**Substitutions in a Two-Helix Minibinder Against the Beta-Barrel Assembly-Enhancing Protease**

The target is the beta-barrel assembly-enhancing protease from Methylobacterium oxalidis, possibly a single domain of it.

Target sequence: MTLTRLKKPDAALSEFRRAAELEPDGARYAYVLAVALNSSGQGDQAMAVLKEGLARHPGDRDILSALIAFNRAVGDNGSALAYAERLAAIMPDDRNLATLIQQLREAMPK

Starting binder sequence: SSSSSSSSSSRRLSRRFLIRFVRRMYRNLLEASFEIFRRLIRERRRRGRGGGRRGIREAYREFDDLLEFIEELYRNMMRRIQ

Backbone model:
């Protein structure tokens, strides 16, 4: 572990994982567990947790926002775009999101 | 020629989305941590014959660790955006 912010993730992961296990229908606990997983370098597990949370909460704006951000961070603009379009269907007047969608489309390979 | 203009605009707009995301993330982490702390205190009181004070102190330490993690994560993510 070479990153300073990883010195605390084990404790946070333990607590957020327990919370998510005790309340599996809690969208917030799935969200915060995924954030902790991603910050500890476990991006694949973070994605899985968010996708399971989204299946239970298809319109959760925070889960969708995290999926956009995390997929962008690993360079998967296709997945980020797909999630951004889902969020825009829920928030059709959000100009920041509309502009992000245009940026993601322009970044897609041809 | 058009690529330089598009590049500058894309970076700035992505920043606004990311700032909003990080601020929402911070609030969600804090709220989850308070909920976890309340549950830990409640559980330690139920089990707390002989061990209650030690269990309460451990719950406070765990909560402090969550807060420290949240604050450090927030600072690091905002620094990278700004």
């Amino acid at each position: 572990m070479t990153l300073t912010r990883l010195k605390k993730p084990d404790a946070a992961l333990s607590e957020f994982r327990r919370a998510a296990e005790l309340e599996p229908d809690g969208a917030r606990y799935a969200y915060v567990l995924a954030v902790a997983l991603n910050s500890s370098g476990q991006g694949d597990q973070a994605m899985a947790v968010l996708k399971e949370g989204l299946a239970r909460h298809p319109g959760d704006r925070d889960i969708l926002s995290a999926l956009i951000a995390f997929n962008r961070a690993v360079g998967d603009n296709g997945s980020a775009l797909a999630y951004a379009e889902r969020l825009a269907a829920i928030m059709p007047d959000d100009r920041n999101l509309a502009t992000l969608i245009q940026q993601l489309r322009e970044a897609m390979p041809k | 020629s058009s690529s330089s203009s598009s590049s500058s605009s894309s970076r700035r707009l992505s920043r606004r989305f990311l700032i909003r995301f990080v601020r929402r993330m911070y609030r969600n982490l804090l709220e989850a941590s308070f909920e976890i702390f309340r549950r830990l205190i409640r559980e330690r009181r139920r089990r707390g014959r002989g061990g209650g004070r030690r269990g309460i102190r451990e719950a406070y330490r765990e909560f402090d660790d969550l807060l420290e993690f949240i604050e450090e994560l927030y600072r690091n993510m905002m620094r990278r955006i700004q």

The structures and binding effects described here are all computed, not measured, and only experiments could confirm them.

1. The first candidate has tyrosine in place of Leu13, in the binder's first helix. Its computed binding is about level with that of the starting design, so the start remains the best design so far. Leu13 rests against Thr99 and Gln103 of the target. Tyr13 stays against Thr99 but no longer reaches Gln103, and the binder's Phe21 loses its contact with the target's Tyr31. Keeping hold of Thr99 may be enough here, which would explain why the swap costs so little.

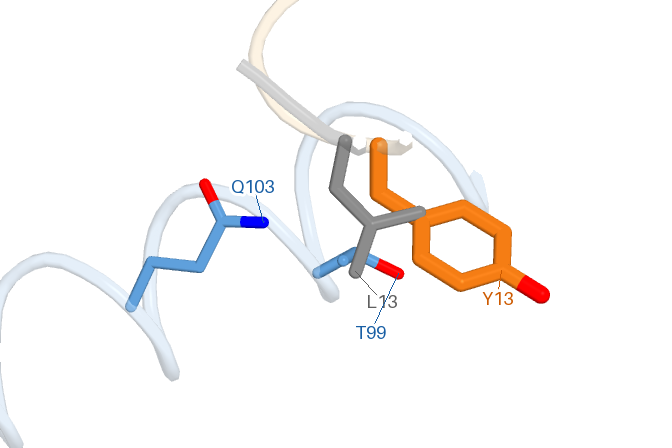
Close-up of tyrosine in place of Leu13, with the old side chain in gray, the new one in orange, and the target's Thr99 and Gln103 in blue. Dashes in these pictures mark polar contacts in a single prediction; the description keeps to bonds found in a majority of the models.

2. The next candidate carries two substitutions in the first helix, alanine in place of Leu13 and glutamine in place of Glu31. Predicted affinity is essentially unchanged, and the pair is not carried forward. Ala13 still touches the target's Thr99 but gives up Gln103. At position 31, the glutamate forms a salt bridge with the target's Arg28; the glutamine, being neutral, cannot, though it still lies against that arginine. The binder's Glu72 also loses its contact with the target's Arg5. The lost contacts probably contribute little, although a pair cannot show what each change does alone.

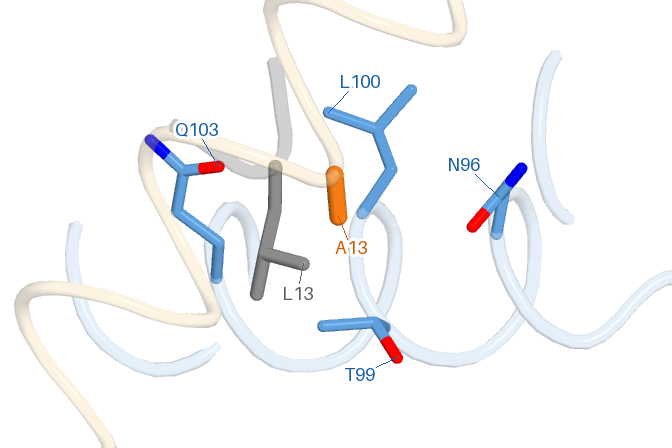
Close-up of alanine in place of Leu13, near the target's Asn96, Thr99, Leu100 and Gln103.

3. This candidate has lysine in place of Leu73, toward the end of the second helix. It is expected to be a far weaker binder, so the best design so far stands. Both the leucine and the lysine touch the target's Ser39. Elsewhere, the binder's Asn28 loses its hydrogen bond to Arg28 of the target, and Glu72 loses Arg5. These modest changes do not account for so large a drop. One possible factor is the cost of placing a charged side chain where a greasy one had been.

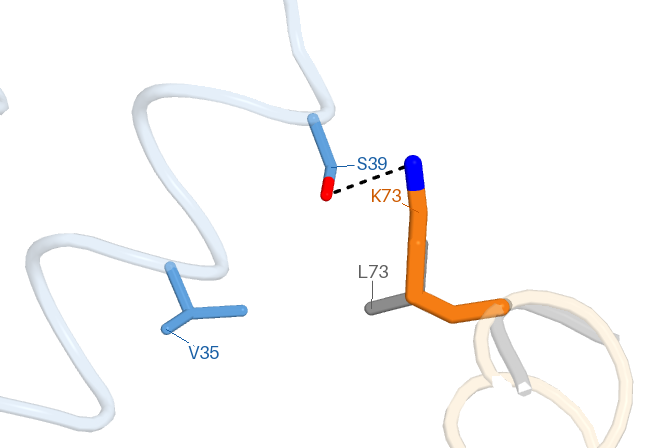
Close-up of lysine in place of Leu73, with the target's Val35 and Ser39.

4. Two aromatic substitutions in the second helix come together here: tyrosine in place of Phe63 and tryptophan in place of Phe69. The candidate outperforms the starting design in silico and becomes the best design so far. Position 63 has no steady contact with the target before or after. Phe69 sits among Lys8, Pro9, Ala12, Ala36 and Ser39 of the target, whereas Trp69 settles on Ala12, Phe16 and Ala36. A few first-helix contacts, made by Leu13, Ser14 and Phe21, drop out. The tryptophan's broad aromatic surface may suit this largely apolar patch, but the two changes were never separated, so neither can be given the credit.

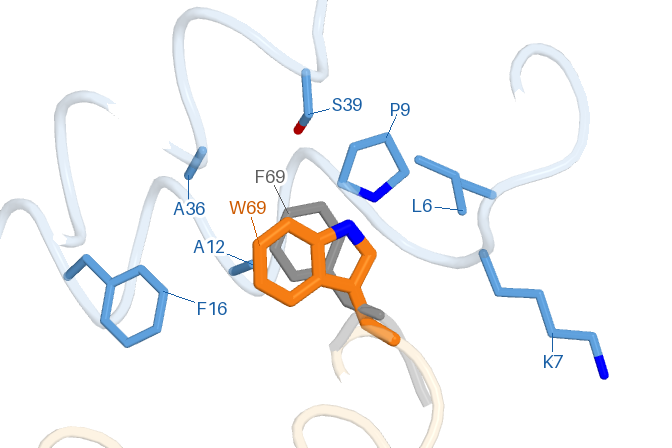
Close-up of tryptophan in place of Phe69, with the target's Leu6, Lys7, Pro9, Ala12, Phe16, Ala36 and Ser39.

5. Now threonine stands in place of Ser14, in the first helix, and tyrosine in place of Asn76, near the end of the second. Computed binding barely moves, and neither change is kept. Ser14 holds the target's Gln103 through its backbone; Thr14 does so through its side chain. Position 76 has no steady contact with the target in either form. Two neighbors gain contacts, with Ser10 bonding to Gln103 through its backbone and Leu13 touching Thr99. Exchanging one hydrogen bond for another to the same glutamine plausibly leaves little net effect.

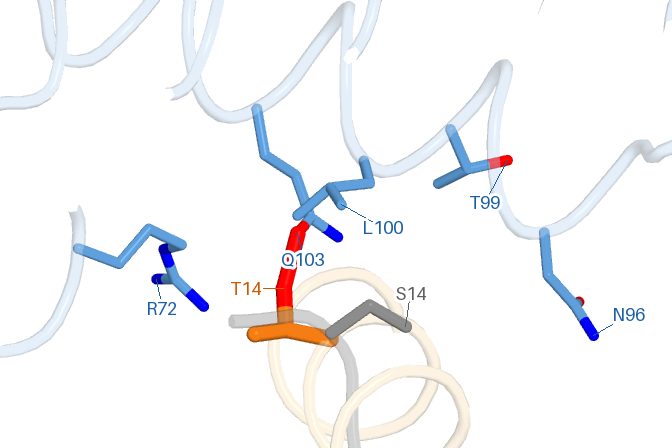
Close-up of threonine in place of Ser14, with the target's Arg72, Asn96, Thr99, Leu100 and Gln103.

6. In this candidate, tyrosine takes the place of Leu66, in the second helix. It is a much poorer predicted binder, and the leucine stays. Leu66 rests on Ala12 and Glu15 of the target. Tyr66 keeps both, adds Ala11, and forms a side-chain hydrogen bond to the backbone of Ala11, while Ser10, Leu13 and Ser14 in the first helix also gain contacts. On contacts alone this should look like an improvement, so they do not explain the result. Perhaps the bulkier, more polar side chain fits this spot less comfortably than the compact leucine.

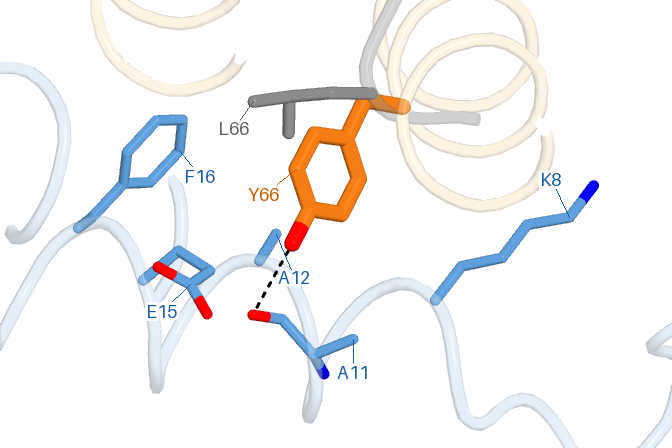
Close-up of tyrosine in place of Leu66, with the target's Lys8, Ala11, Ala12, Glu15 and Phe16.

7. The candidate has arginine in place of Glu62, in the second helix. Predicted affinity is higher, and the arginine is carried forward in the new best design so far. Glu62 lies close to Glu15 of the target, so two negative charges face each other. Arg62 reverses the charge on the binder's side and forms a salt bridge with that same glutamate. Replacing a repulsion with an attraction is the likely reason for the gain, and here a single substitution accounts for it.

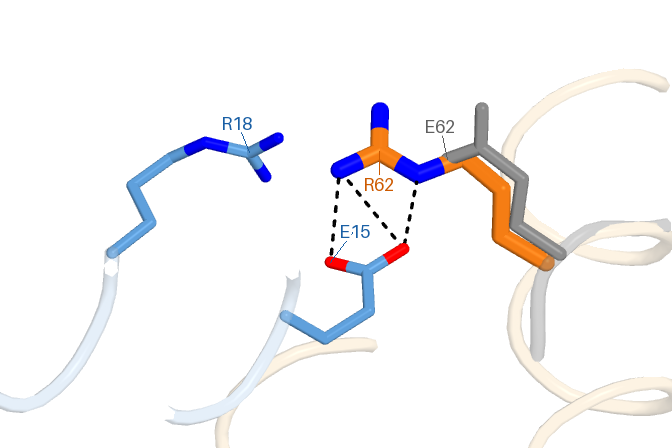
Close-up of arginine in place of Glu62, with the target's Glu15 and Arg18.

8. Here glutamate replaces Ser10, near the start of the first helix. The change makes no clear difference to computed binding, so the serine stays. Ser10 bonds to the target's Gln103 through its backbone. Glu10 loses that bond but lies against Gln103 and forms a salt bridge with the target's Arg72. Farther along the helix, Arg39 picks up a hydrogen bond to the target's Tyr29. The new charge pair may simply offset the lost hydrogen bond.

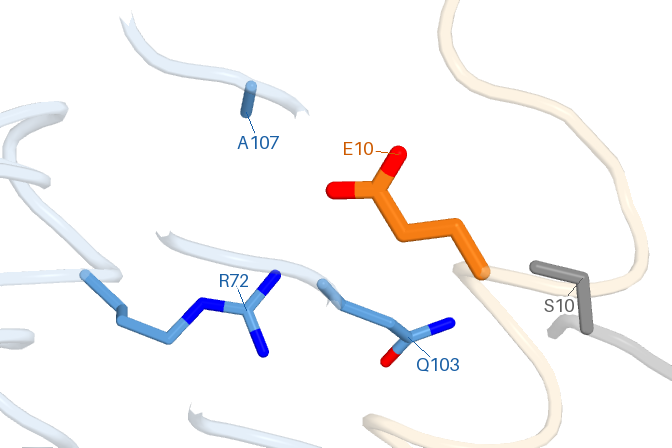
Close-up of glutamate in place of Ser10, with the target's Arg72, Gln103 and Ala107.

9. Glutamate in place of Ala32, midway along the first helix, defines this candidate. It underperforms the best design so far in silico and is set aside. Ala32 nestles against Arg28, Tyr29 and Val32 of the target. Glu32 gains a salt bridge with Arg28 but loses Tyr29. Meanwhile the binder's Glu35 loses both its salt bridge with Arg28 and its hydrogen bond to Tyr29, and Glu31 no longer lies against Arg28. A likely reading is that a third acid crowds an arginine that already has two acidic partners, displacing contacts instead of adding to them.

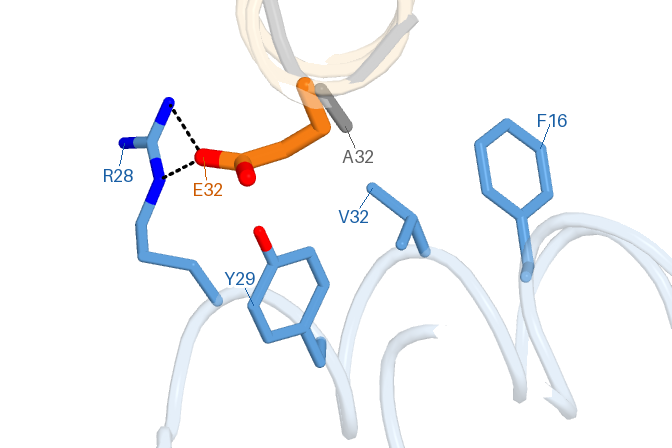
Close-up of glutamate in place of Ala32, with the target's Phe16, Arg28, Tyr29 and Val32.

10. The substitution is tryptophan in place of Phe17, in the first helix. As a predicted binder it is on a par with the best design so far, which keeps its phenylalanine. Phe17 sits on Ser65, Ile68 and Leu100 of the target. Trp17 holds all three and spreads onto Ala69, Asn96 and Leu97, while the binder's Phe21 loses its contact with the target's Phe70. The wider reach brings no predicted benefit, perhaps because phenylalanine already covers the part of this surface that matters.

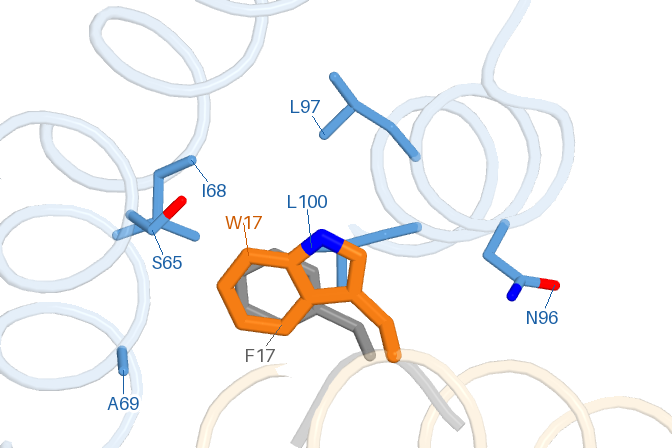
Close-up of tryptophan in place of Phe17, with the target's Ser65, Ile68, Ala69, Asn96, Leu97 and Leu100.

11. Two first-helix changes are paired here, lysine in place of Met25 and histidine in place of Glu35. Computed binding goes down sharply, and both are dropped. Met25 lies on Val35 of the target; Lys25 touches Val35 and Tyr31. Glu35 has a salt bridge with Arg28 and a hydrogen bond to Tyr29, of which His35 retains only a hydrogen bond to Arg28. Phe17, Phe21 and Glu31 of the binder each lose a contact as well. Giving up a negative charge that faces an arginine is a plausible part of the damage, but the lysine may share the blame, and nothing here separates them.

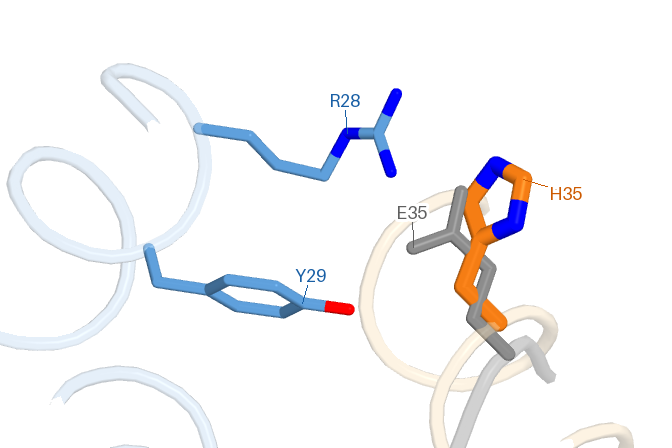
Close-up of histidine in place of Glu35, with the target's Arg28 and Tyr29.

12. This candidate has asparagine in place of Ser2, in the loop at the start of the binder. Predicted affinity holds steady, and the serine remains. Neither residue has a steady contact with the target. One small polar side chain replaces another away from the interface, so little effect would be expected.

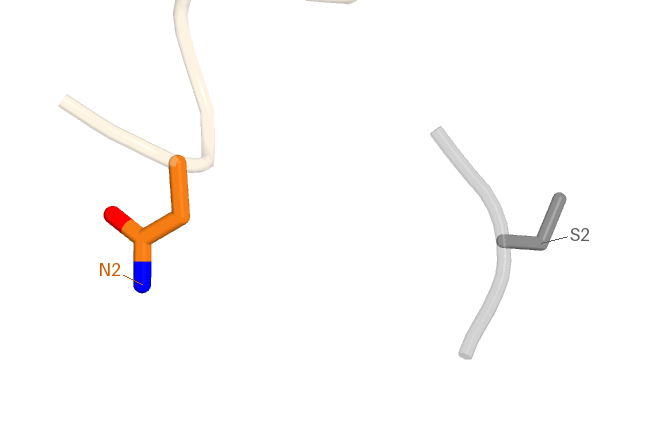
Asparagine in place of Ser2, with the old binder laid onto the new pose and no target residue close enough to be drawn.

13. Isoleucine now stands in place of Glu31, in the first helix. It is expected to bind about as well as the best design so far, which is left unchanged. Glu31 lies against the target's Arg28 and forms a salt bridge with it; Ile31 keeps the contact without the charge. The binder's Glu35 also loses its salt bridge with Arg28, while Glu72 gains one with Arg5. It seems that a side chain covering Arg28 is sufficient at position 31, in line with the neutral glutamine tried there earlier.

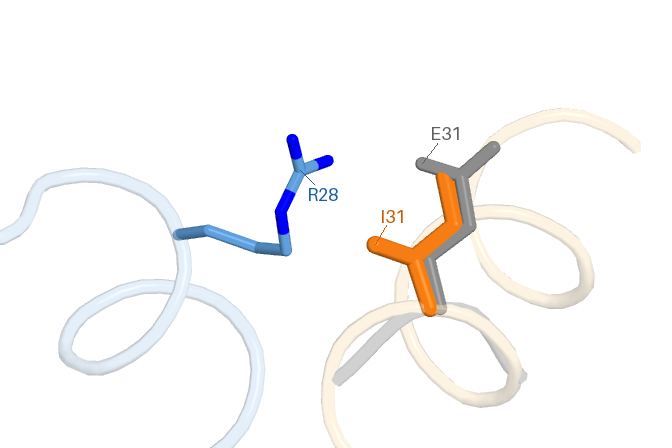
Close-up of isoleucine in place of Glu31, with the target's Arg28.

14. The candidate carries isoleucine in place of Ser14, in the first helix. Computed binding stays level, and the serine is retained. Ser14 has a hydrogen bond to the target's Arg72 and a backbone hydrogen bond to Gln103. Ile14 has neither, lying instead against Arg72 and Leu100. Apolar contact appears to compensate for the lost polar ones.

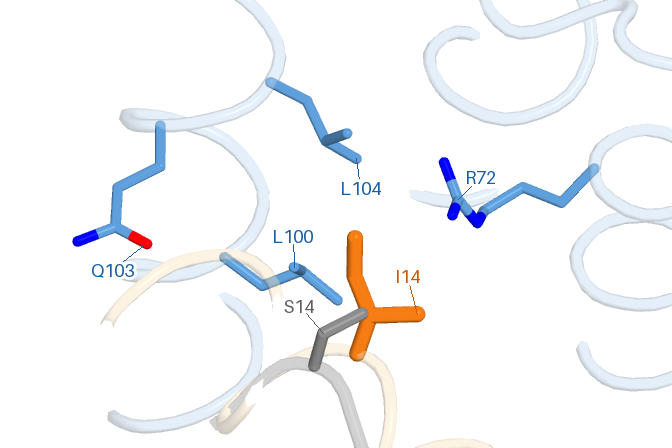
Close-up of isoleucine in place of Ser14, with the target's Arg72, Leu100, Gln103 and Leu104.

15. The same isoleucine in place of Ser14 returns, this time with arginine in place of Gly50, in the second helix. Again there is no meaningful change in predicted affinity, and the best design so far holds. Ile14 makes the same contacts with Arg72 and Leu100 of the target, and position 50 has no steady contact in either form. Ser10 gains a hydrogen bond to Gln103, and the binder's Leu18 comes to rest on Ala69. The arginine is probably too remote from the target to matter much.

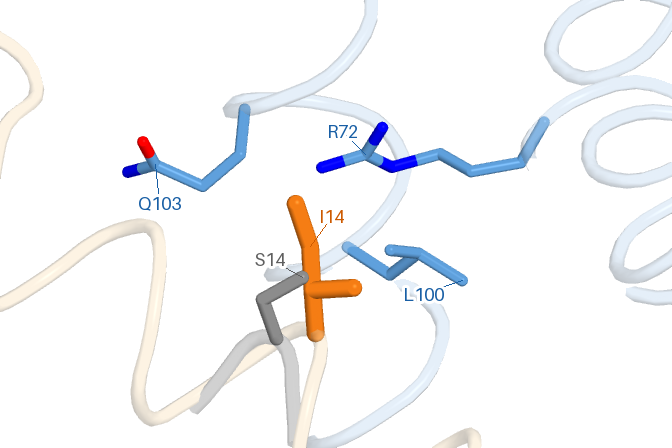
Close-up of isoleucine in place of Ser14, in the candidate that also has arginine in place of Gly50, with the target's Arg72, Leu100 and Gln103.

16. Glutamine in place of Arg16, in the first helix, is the only change in this candidate. It neither gains nor loses appreciably in computed binding, and the arginine stays. Both side chains only graze the target's Asn96. With so slight a contact and no charged partner, losing the positive charge would be expected to cost little.

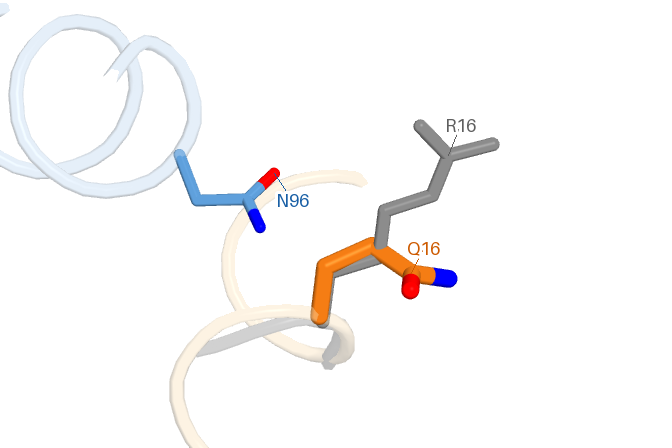
Close-up of glutamine in place of Arg16, with the target's Asn96.

17. Position 73, in the second helix, is changed once more, with phenylalanine in place of Leu73. The candidate is predicted to bind about as well as the best design so far, so the leucine is kept. Leu73 makes only light contact with Val35 and Ser39 of the target, and Phe73 lies more firmly on both. In exchange, Ser14 loses its hydrogen bond to Arg72, and the binder's Phe21 and Trp69 lose contact with the target's Phe70 and Phe16, respectively. Those losses may cancel the local gain.

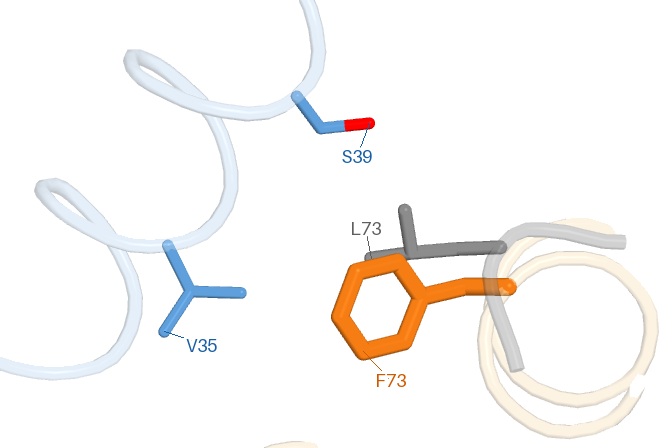
Close-up of phenylalanine in place of Leu73, with the target's Val35 and Ser39.

The best design overall therefore differs from the start at three positions, with Arg62, Tyr63 and Trp69 in the second helix, and it is a better predicted binder than the starting design.

Final binder sequence: SSSSSSSSSSRRLSRRFLIRFVRRMYRNLLEASFEIFRRLIRERRRRGRGGGRRGIREAYRRYDDLLEWIEELYRNMMRRIQ

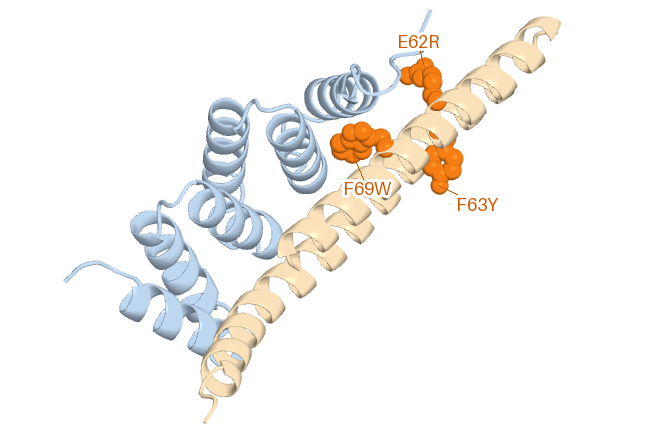
The whole final complex, with the target in pale blue, the binder in pale orange, and the side chains that differ from the start as orange spheres.

**What this target wants from a binder**

The predictions favor a first helix with a continuous apolar face. Phe17, Phe21, Met25, Leu29 and Ile36 of the binder cover target residues that include Phe16, Val32, Val35, Ile68, Ala69 and Leu100. Phenylalanine is enough at position 17, since tryptophan adds contacts without predicted benefit. Position 32 favors a small residue such as alanine, and glutamate there is predicted to weaken binding.

Charge should complement the target. Arg62 opposite the target's Glu15 is the clearest case, as it improves the prediction on its own. In the final model, Arg20 and Arg24 similarly pair with Asp94 and Asp62, though neither was varied. Glu35 faces Arg28 and Tyr29, and keeping it looks prudent, although its replacement was tested only alongside lysine at position 25. Position 31 is more forgiving, accepting isoleucine alone and glutamine when paired with another change.

On the second helix, leucine suits position 66, where tyrosine is predicted to be much worse despite its extra contacts. Tryptophan at position 69 belongs to a favorable pair with Tyr63, so its own share remains uncertain. Position 73 accepts leucine or phenylalanine, but lysine is best avoided.

Around the target's Arg72, Thr99 and Gln103, binder positions 10, 13 and 14 tolerate varied side chains with little predicted effect, so they offer freedom more than affinity. More broadly, extra contacts are a poor guide by themselves. The predictions favor changes that correct a mismatch without disturbing neighboring contacts.